# Fitting an antibody to a thioesterase's lysine-bearing loop

A lysine on a target loop, faced by a cluster of antibody aspartates, was this site's most distinctive residue. The target was a thioesterase superfamily protein from Gammaproteobacteria, and the binder was an antibody Fv. All structures and binding outcomes here were predicted, not measured.

Target sequence: MKYYSRRVIKPEDLNPGQSLFGGRLLSWLDEEAGIFAACQMGSHQLVTRQIRDITFHRPGRQGEVIEFGLALTHTGRTAVTVRCEVRNKQSLAVLATVEAMVFVNLDANGRPSPHKLAPGRRANRVSTPDRKPGL

Starting design: VH: DVQLQESGPSLVKPSQTLSLTCSVTGDSVSDGYWSWIRKFPGNRLEYMGYVDDDGDTYYNPSLKSRISITRDTSKNQYYLDLNSVTTEDTATYYCANLDENYWGQGTLVTVSA VL: DIVLTQSPATLSVTPGNSVSLSCRASQSVSFLLHWYQQKSHESPRLLIKAAKTLESGIPSRFSGSGSGTDFTLSINSVETEDFGMYFCQQSIIAPYTFGGGTKLEIK

Computed backbone of the complex, before any changes:
């Protein structure tokens, strides 16, 4: 599992209890995992089909830097499944985990379509979205 | 293929500093989290700490006043310094990147007068 | 620190039989529990990632189960190459911690 993007938790990201709002974190997760899935599938259009077993382990606090760990766990014909882990960059304390985010590749008509990783497609694999980014 | 290789002395005297080098090939120490882990006699494993891609460090609180982990990105190496060693620091030392599942082969360091 | 307690400490088995190894965490680690094998004079070899996911190149006779605080590594039809030490490791928070290990030995 590689850790891709980082965000600073800002005052506008907090709930009334002064911790990172869970809905904000989930929106970041969907964005980051969606970008990762698009690159893996070679997709121009995708949709989030399912999010399973999100667990919020620890509150995020203002000023913390968090990072998003992403890995493929399953590759279907039209879909991929991504596991996600959000952790504090400094302490490595895990804030949230998602067991499965399922993304579906769509054709120009918005219908599920085989992606480049589909079983039976042995052609070019796309490298990860940022193979060893200069973080 | 990624390879991690520990190097350094196999024998260190009490009160001295234990210094080890991890040489990395096939990946860059400029990216990710590069750790030291040790295995004591009796098979107890201890996570010692890491240096990350920004050069920031984490140290196990059990070692915080004695440990330093540094890197040299031009040599693609990272280092362990453990100060004021005692015989209780006798262990096999591993360099590792647990996020990527990279492990060195390990090096036995004996602390003895 | 999160304490991982492995049992039994030693497990003697005849090749061809199946075994289960236990790891119990002092507090929930969710599914962030990993299993390693270590043979004499070798580095740890990751077998199972995130409680249940078999690492690439690991034989299918290995499997993992559990979540939260109670975890099991199962080996179906033990082979002679499987003898050695087995460790669990948590990654929910630093410092990462390892279990005390289970020695799997012949007989």
């Amino acid at each position: 599992m590689k850790y891709y993007s980082r965000r600073v938790i800002k005052p506008e990201d907090l709930n009334p209890g002064q911790s990172l709002f869970g809905g904000r974190l989930l929106s970041w997760l969907d964005e980051e995992a969606g970008i990762f899935a698009a690159c893996q599938m070679g997709s121009h259009q995708l949709v989030t089909r399912q999010i399973r077993d999100i667990t919020f382990h620890r509150p995020g606090r203002q000023g913390e830097v968090i990072e998003f760990g992403l890995a493929l766990t399953h590759t279907g014909r039209t879909a991929v499944t991504v596991r996600c882990e959000v952790r504090n960059k400094q302490s490595l304390a895990v804030l949230a985990t998602v067991e499965a985010m399922v993304f579906v590749n769509l054709d120009a008509n918005g219908r599920p379509s085989p992606h480049k990783l589909a079983p039976g497609r042995r052609a070019n694999r796309v490298s990860t979205p940022d193979r060893k980014p200069g973080l | 293929d990624v390879q991690l290789q520990e190097s350094g002395p196999s024998l260190v005297k009490p009160s001295q500093t234990l210094s080890l080098t991890c040489s990395v090939t096939g990946d860059s120490v400029s990216d990710g989290y590069w750790s030291w882990i040790r295995k004591f006699p009796g098979n107890r494993l201890e996570y010692m700490g890491y240096v990350d891609d920004d050069g920031d460090t984490y140290y196990n609180p059990s070692l915080k006043s004695r440990i330093s982990i540094t890197r040299d990105t031009s040599k693609n190496q990272y280092y362990l310094d453990l100060n004021s060693v005692t015989t209780e620091d006798t262990a096999t030392y591993y360099c590792a990147n647990l996020d990527e599942n990279y492990w060195g082969q390990g090096t036995l360091v004996t602390v003895s007068a | 620190d999160i304490v991982l307690t492995q049992s039994p400490a030693t497990l003697s088995v005849t090749p061809g039989n199946s075994v289960s190894l236990s790891c119990r965490a002092s507090q929930s680690v969710s599914f962030l529990l990993h299993w390693y094998q270590q043979k004499s004079h070798e580095s740890p070899r990751l077998l199972i990632k995130a409680a249940k996911t078999l690492e690439s190149g690991i034989p299918s006779r290995f499997s993992g189960s559990g979540s939260g605080t109670d975890f099991t590594l199962s080996i179906n039809s033990v082979e002679t190459e499987d003898f050695g030490m087995y460790f669990c490791q948590q990654s929910i928070i630093a410092p990462y911690t390892f279990g005390g290990g289970t020695k799997l030995e012949i007989k």

Numbering runs sequentially along each chain.

## The heavy chain at target R87 and E67

The first design carried heavy-chain D99M, replacing an aspartate that rested against target Y3 and formed a salt bridge with R87. The predicted binding call was a large loss. No reliable pose emerged, but methionine cannot pair with arginine, so the missing charge probably mattered.

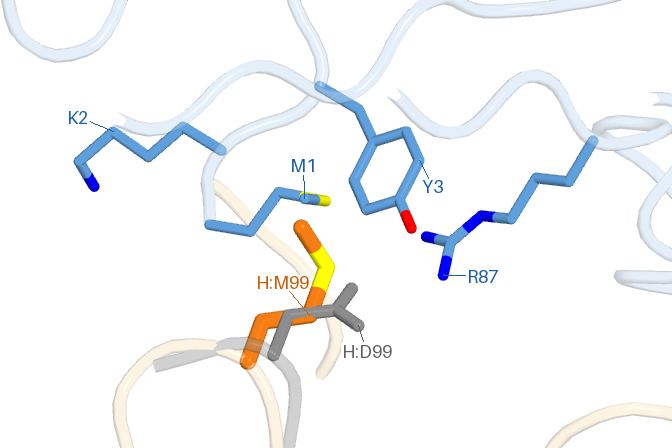
Heavy-chain D99M overlaid on the earlier pose near target Y3 and R87, with the old side chain gray, the new one orange and target residues blue. In every panel, a dashed line is a polar contact in that particular model; some don't hold up in repeat predictions, and the text doesn't count them.

Heavy-chain Y33A removed a ring that hydrogen-bonded to target E67 and lay against L92. The binder was predicted to bind less readily. Its placement was uncertain, though alanine presumably fell short of both partners.

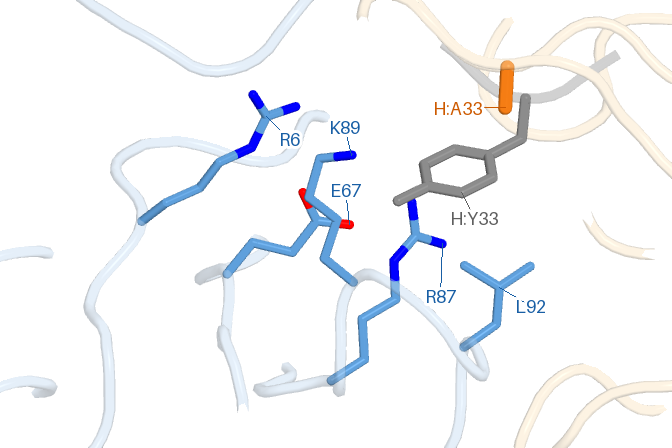
Heavy-chain Y33A with target E67, R87 and L92.

Heavy-chain D27E, D31E, Y33L and D99N came together. D27 and D31 had no consistent partners, while Y33 and D99 engaged target E67 and R87. The modelled complex seemed much more loosely bound. With no dependable pose, losing the hydroxyl and the D99 charge was only a plausible explanation.

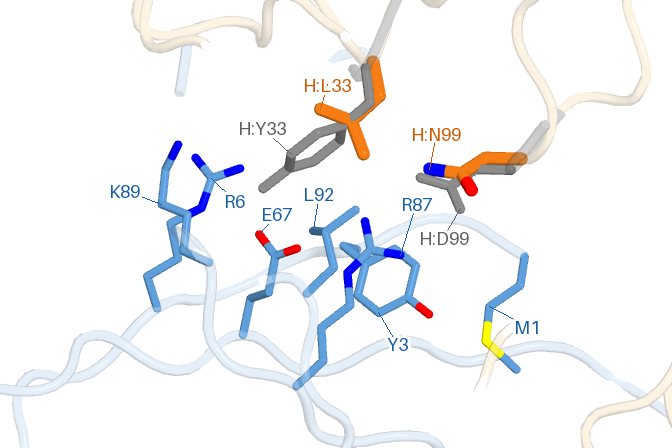
Heavy-chain D99N and Y33L overlaid on the earlier pose near target E67, R87 and L92.

## The heavy chain around target K89

Heavy-chain D52N neutralized an aspartate that was salt-bridged to target K89. The variant's predicted grip was far tighter, making it the best design so far. N52 only grazed R6 and K89, but heavy-chain D54 gained a salt bridge to R6, and D56 gained one to K89. Removing a charge from this crowded acidic loop may have let its neighbors settle better.

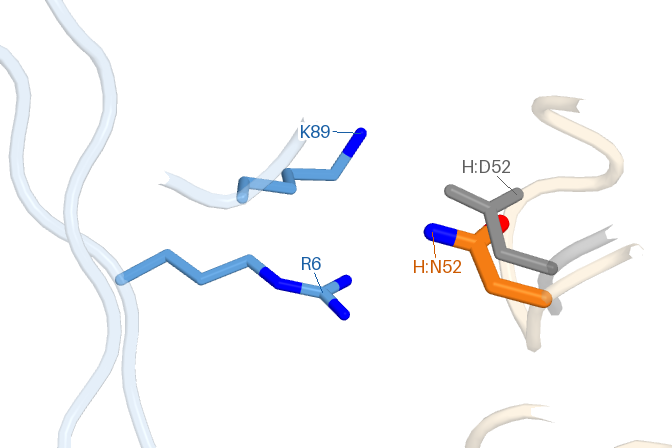
Heavy-chain D52N with target R6 and K89.

On that background, heavy-chain Y33K replaced the tyrosine touching target E67, R87, L92 and the K89 backbone. The computed call was a large loss. Lysine formed a salt bridge with E67 but sat near the positive R87. The pose shifted, and heavy-chain D53 and D54 lost R6. Here, the new ion pair apparently did not cover those costs.

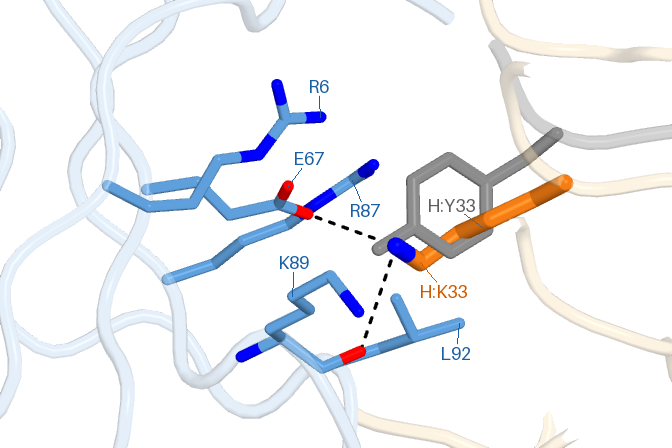
Heavy-chain Y33K with target E67, R87 and L92.

Heavy-chain D54E lengthened an acid that bridged target R6 and K89. The binder was expected to bind about as before, and the mutation was not kept. Glutamate preserved both salt bridges, suggesting that either length would serve.

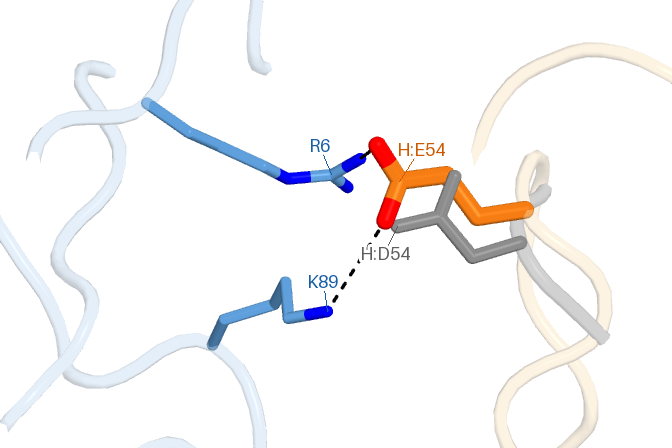
Heavy-chain D54E with target R6 and K89.

Heavy-chain N52Q extended the amide that skimmed target R6 and K89. The predicted complex seemed much more loosely bound. Glutamine hydrogen-bonded to K89, but heavy-chain D54 lost its R6 salt bridge and its close fit against K89. The longer side chain probably got in its neighbor's way.

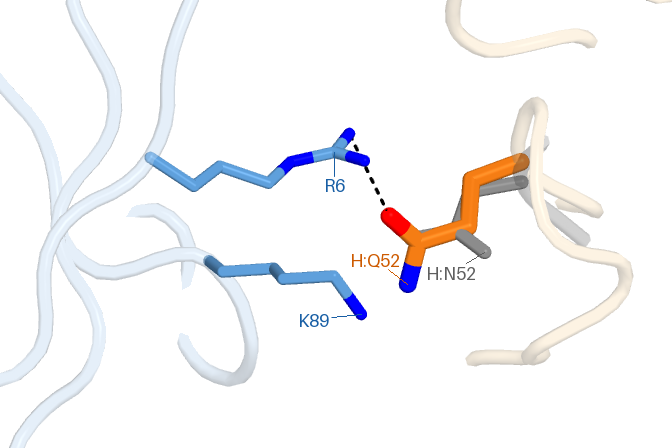
Heavy-chain N52Q with target R6 and K89.

## Both chains around target L92

The next design combined heavy-chain D56Q with light-chain S30T and A94P. D56 had paired with target K89, S30 had hydrogen-bonded to H57, and A94 had touched L92 and made a backbone hydrogen bond with S91. The modelled grip was looser than before. In a shifted pose, those polar bonds gave way to simple contacts with Q90, H57 and S91. Proline lacks a backbone NH, which may have contributed, but no mutation was tested alone.

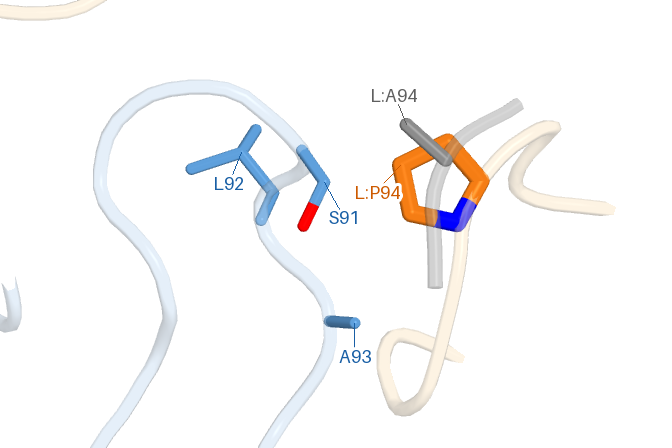
Light-chain A94P with target S91, L92 and A93.

Heavy-chain Y33F removed the hydroxyl from the tyrosine that bonded to target E67 and the K89 backbone. The predicted call was a loss. The ring still lay against K89 and L92, but both hydrogen bonds vanished, suggesting that this position needed a polar tip as well as bulk.

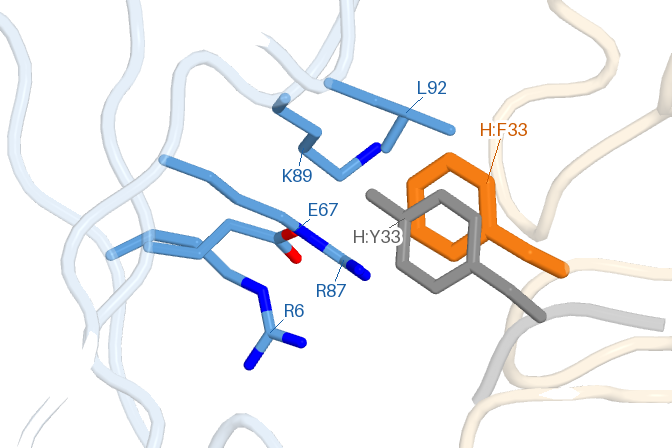
Heavy-chain Y33F with target E67, K89 and L92.

Heavy-chain Y33K was then combined with light-chain I92F, I93T and A94G. The tyrosine had bonded to target E67, while the light-chain trio had met the V94 backbone, A93, and S91 and L92, respectively. The binder was predicted to bind more readily, and this became the best design so far.

Heavy-chain K33 again paired with E67 beside R87. Light-chain F92 kept the backbone bond and settled against target H57 and V94, while T93 and G94 made only faint contact. Since Y33K alone had fared badly, the light-chain mutations made the difference as a group, perhaps by filling space near H57 and loosening their loop.

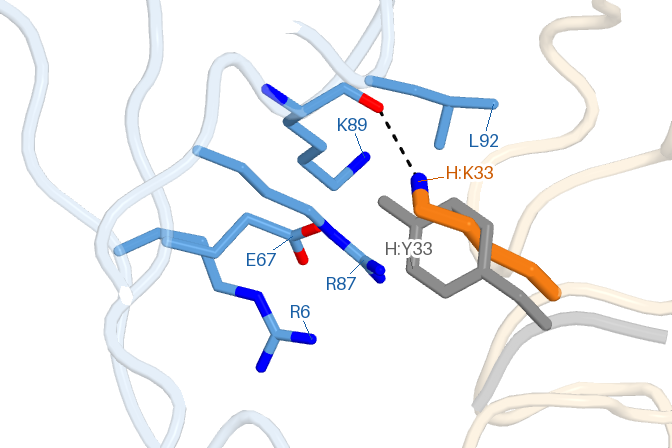
Heavy-chain Y33K with target E67, R87 and L92.

Heavy-chain Y50W and D53R were tried with light-chain F92E and Y96T. Y50 had bonded to the target's K89 and Q90 backbone, D53 had paired with K89, F92 had covered H57 and V94, and Y96 had touched R87 and L92. The computed complex seemed much more loosely bound. It had no trustworthy pose, but placing arginine near a lysine and removing the light-chain rings were both plausible causes.

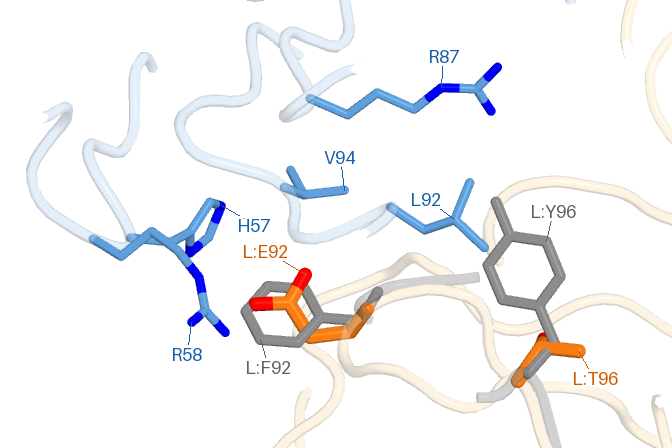
Light-chain F92E and Y96T overlaid on the earlier pose near target H57, R87, L92 and V94.

Another design joined heavy-chain N52T to light-chain S30A, S91P and Y96L. The first three original residues touched the target only lightly, whereas Y96 hydrogen-bonded to R87 and leaned on L92. The predicted grip was far looser. Leucine kept the L92 contact but lost the R87 bond, and heavy-chain D53 and T57 let go of K89 and Q90. The missing hydroxyl was one suspect among several.

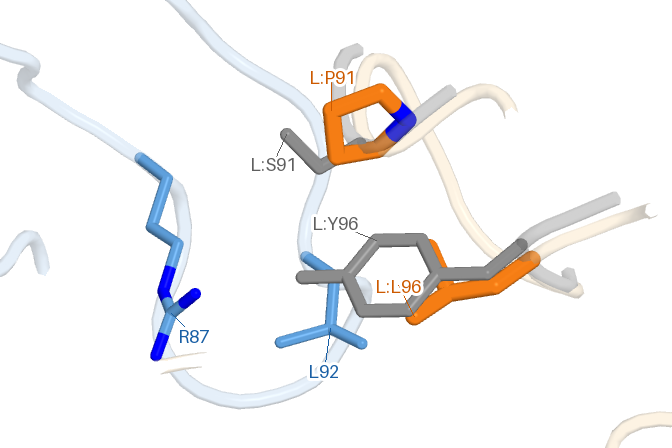
Light-chain Y96L and S91P with target R87 and L92.

## The target strands around R83

Heavy-chain D53N and T57V came with light-chain F31L and L32E. D53 and T57 had held target K89 and Q90, F31 had spread across R83 and T97 through E99, and L32 had rested on E85, V94 and T97. The modelled call was a large loss. N53, V57 and L31 made only glancing contact. E32 paired with R83 but sat near the negative E85, and light-chain T53 lost its R83 hydrogen bond. Poorer coverage and repulsion probably both contributed.

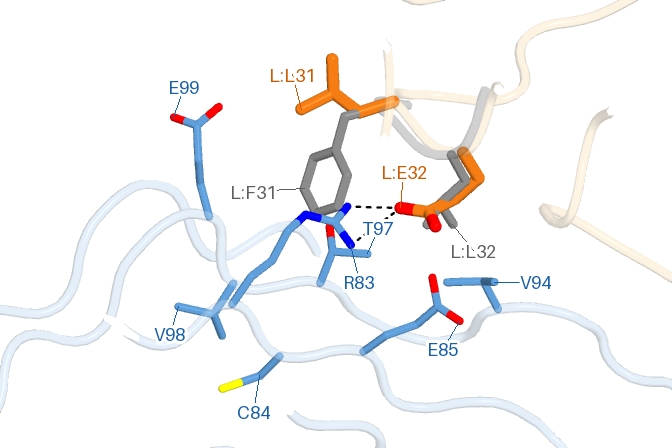
Light-chain F31L and L32E with target R83, E85, V94 and E99.

Heavy-chain V29I and Y50F were combined with light-chain T53D. V29 had no regular partner, Y50 touched target L92 and bonded to the K89 and Q90 backbone, and T53 hydrogen-bonded to R83. The binder was predicted to bind more readily, so all three were kept. Light-chain D53 formed a salt bridge with R83. Heavy-chain F50 stayed against L92, N52 picked up a K89 backbone bond, and I29 remained out of contact. The new ion pair may have helped, though it was never isolated.

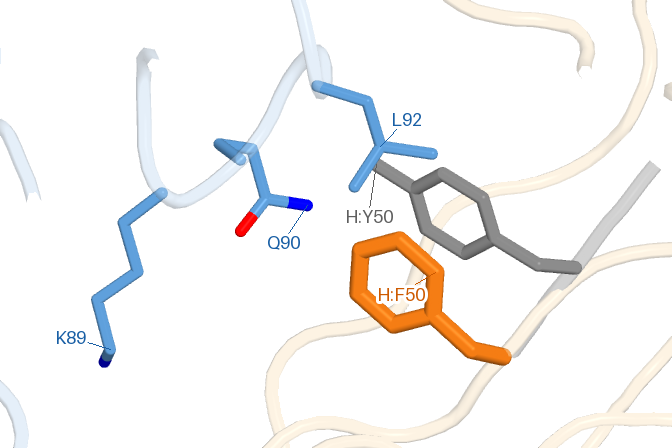
Heavy-chain Y50F with target K89, Q90 and L92.

## What this target wants

That last design was the best overall, with a confidently modelled interface and far better predicted binding than the start. It carried heavy-chain V29I, Y33K, Y50F and D52N, plus light-chain T53D, I92F, I93T and A94G.

Final design: VH: DVQLQESGPSLVKPSQTLSLTCSVTGDSISDGKWSWIRKFPGNRLEYMGFVNDDGDTYYNPSLKSRISITRDTSKNQYYLDLNSVTTEDTATYYCANLDENYWGQGTLVTVSA VL: DIVLTQSPATLSVTPGNSVSLSCRASQSVSFLLHWYQQKSHESPRLLIKAAKDLESGIPSRFSGSGSGTDFTLSINSVETEDFGMYFCQQSFTGPYTFGGGTKLEIK

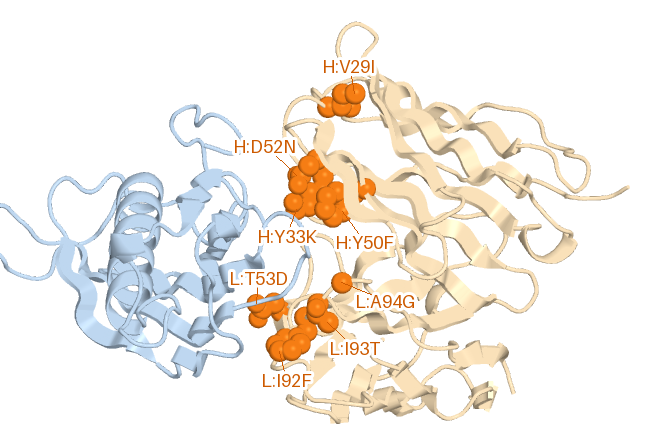
The final complex, with the target pale blue, the binder pale orange and side chains that differ from the start as orange spheres.

The predictions favored acids facing the target's basic residues: heavy-chain D99 at R87, heavy-chain D53 and D54 at K89, and, less certainly, light-chain D53 at R83. Heavy-chain position 52 did best with a short, neutral amide. Position 33 needed a long side chain with a polar tip for target E67, either tyrosine or, only alongside the altered CDR-L3, lysine.

The favored designs also put rings on the target's surface: heavy-chain F50 and light-chain Y96 at L92, light-chain F92 at H57 and V94, and light-chain F31 across the strands. The predictions argued against neutralizing heavy-chain D99 or lengthening N52. On weaker evidence from combined mutations, they also disfavored shrinking the light-chain rings, putting proline in CDR-L3, or placing an acid beside target E85.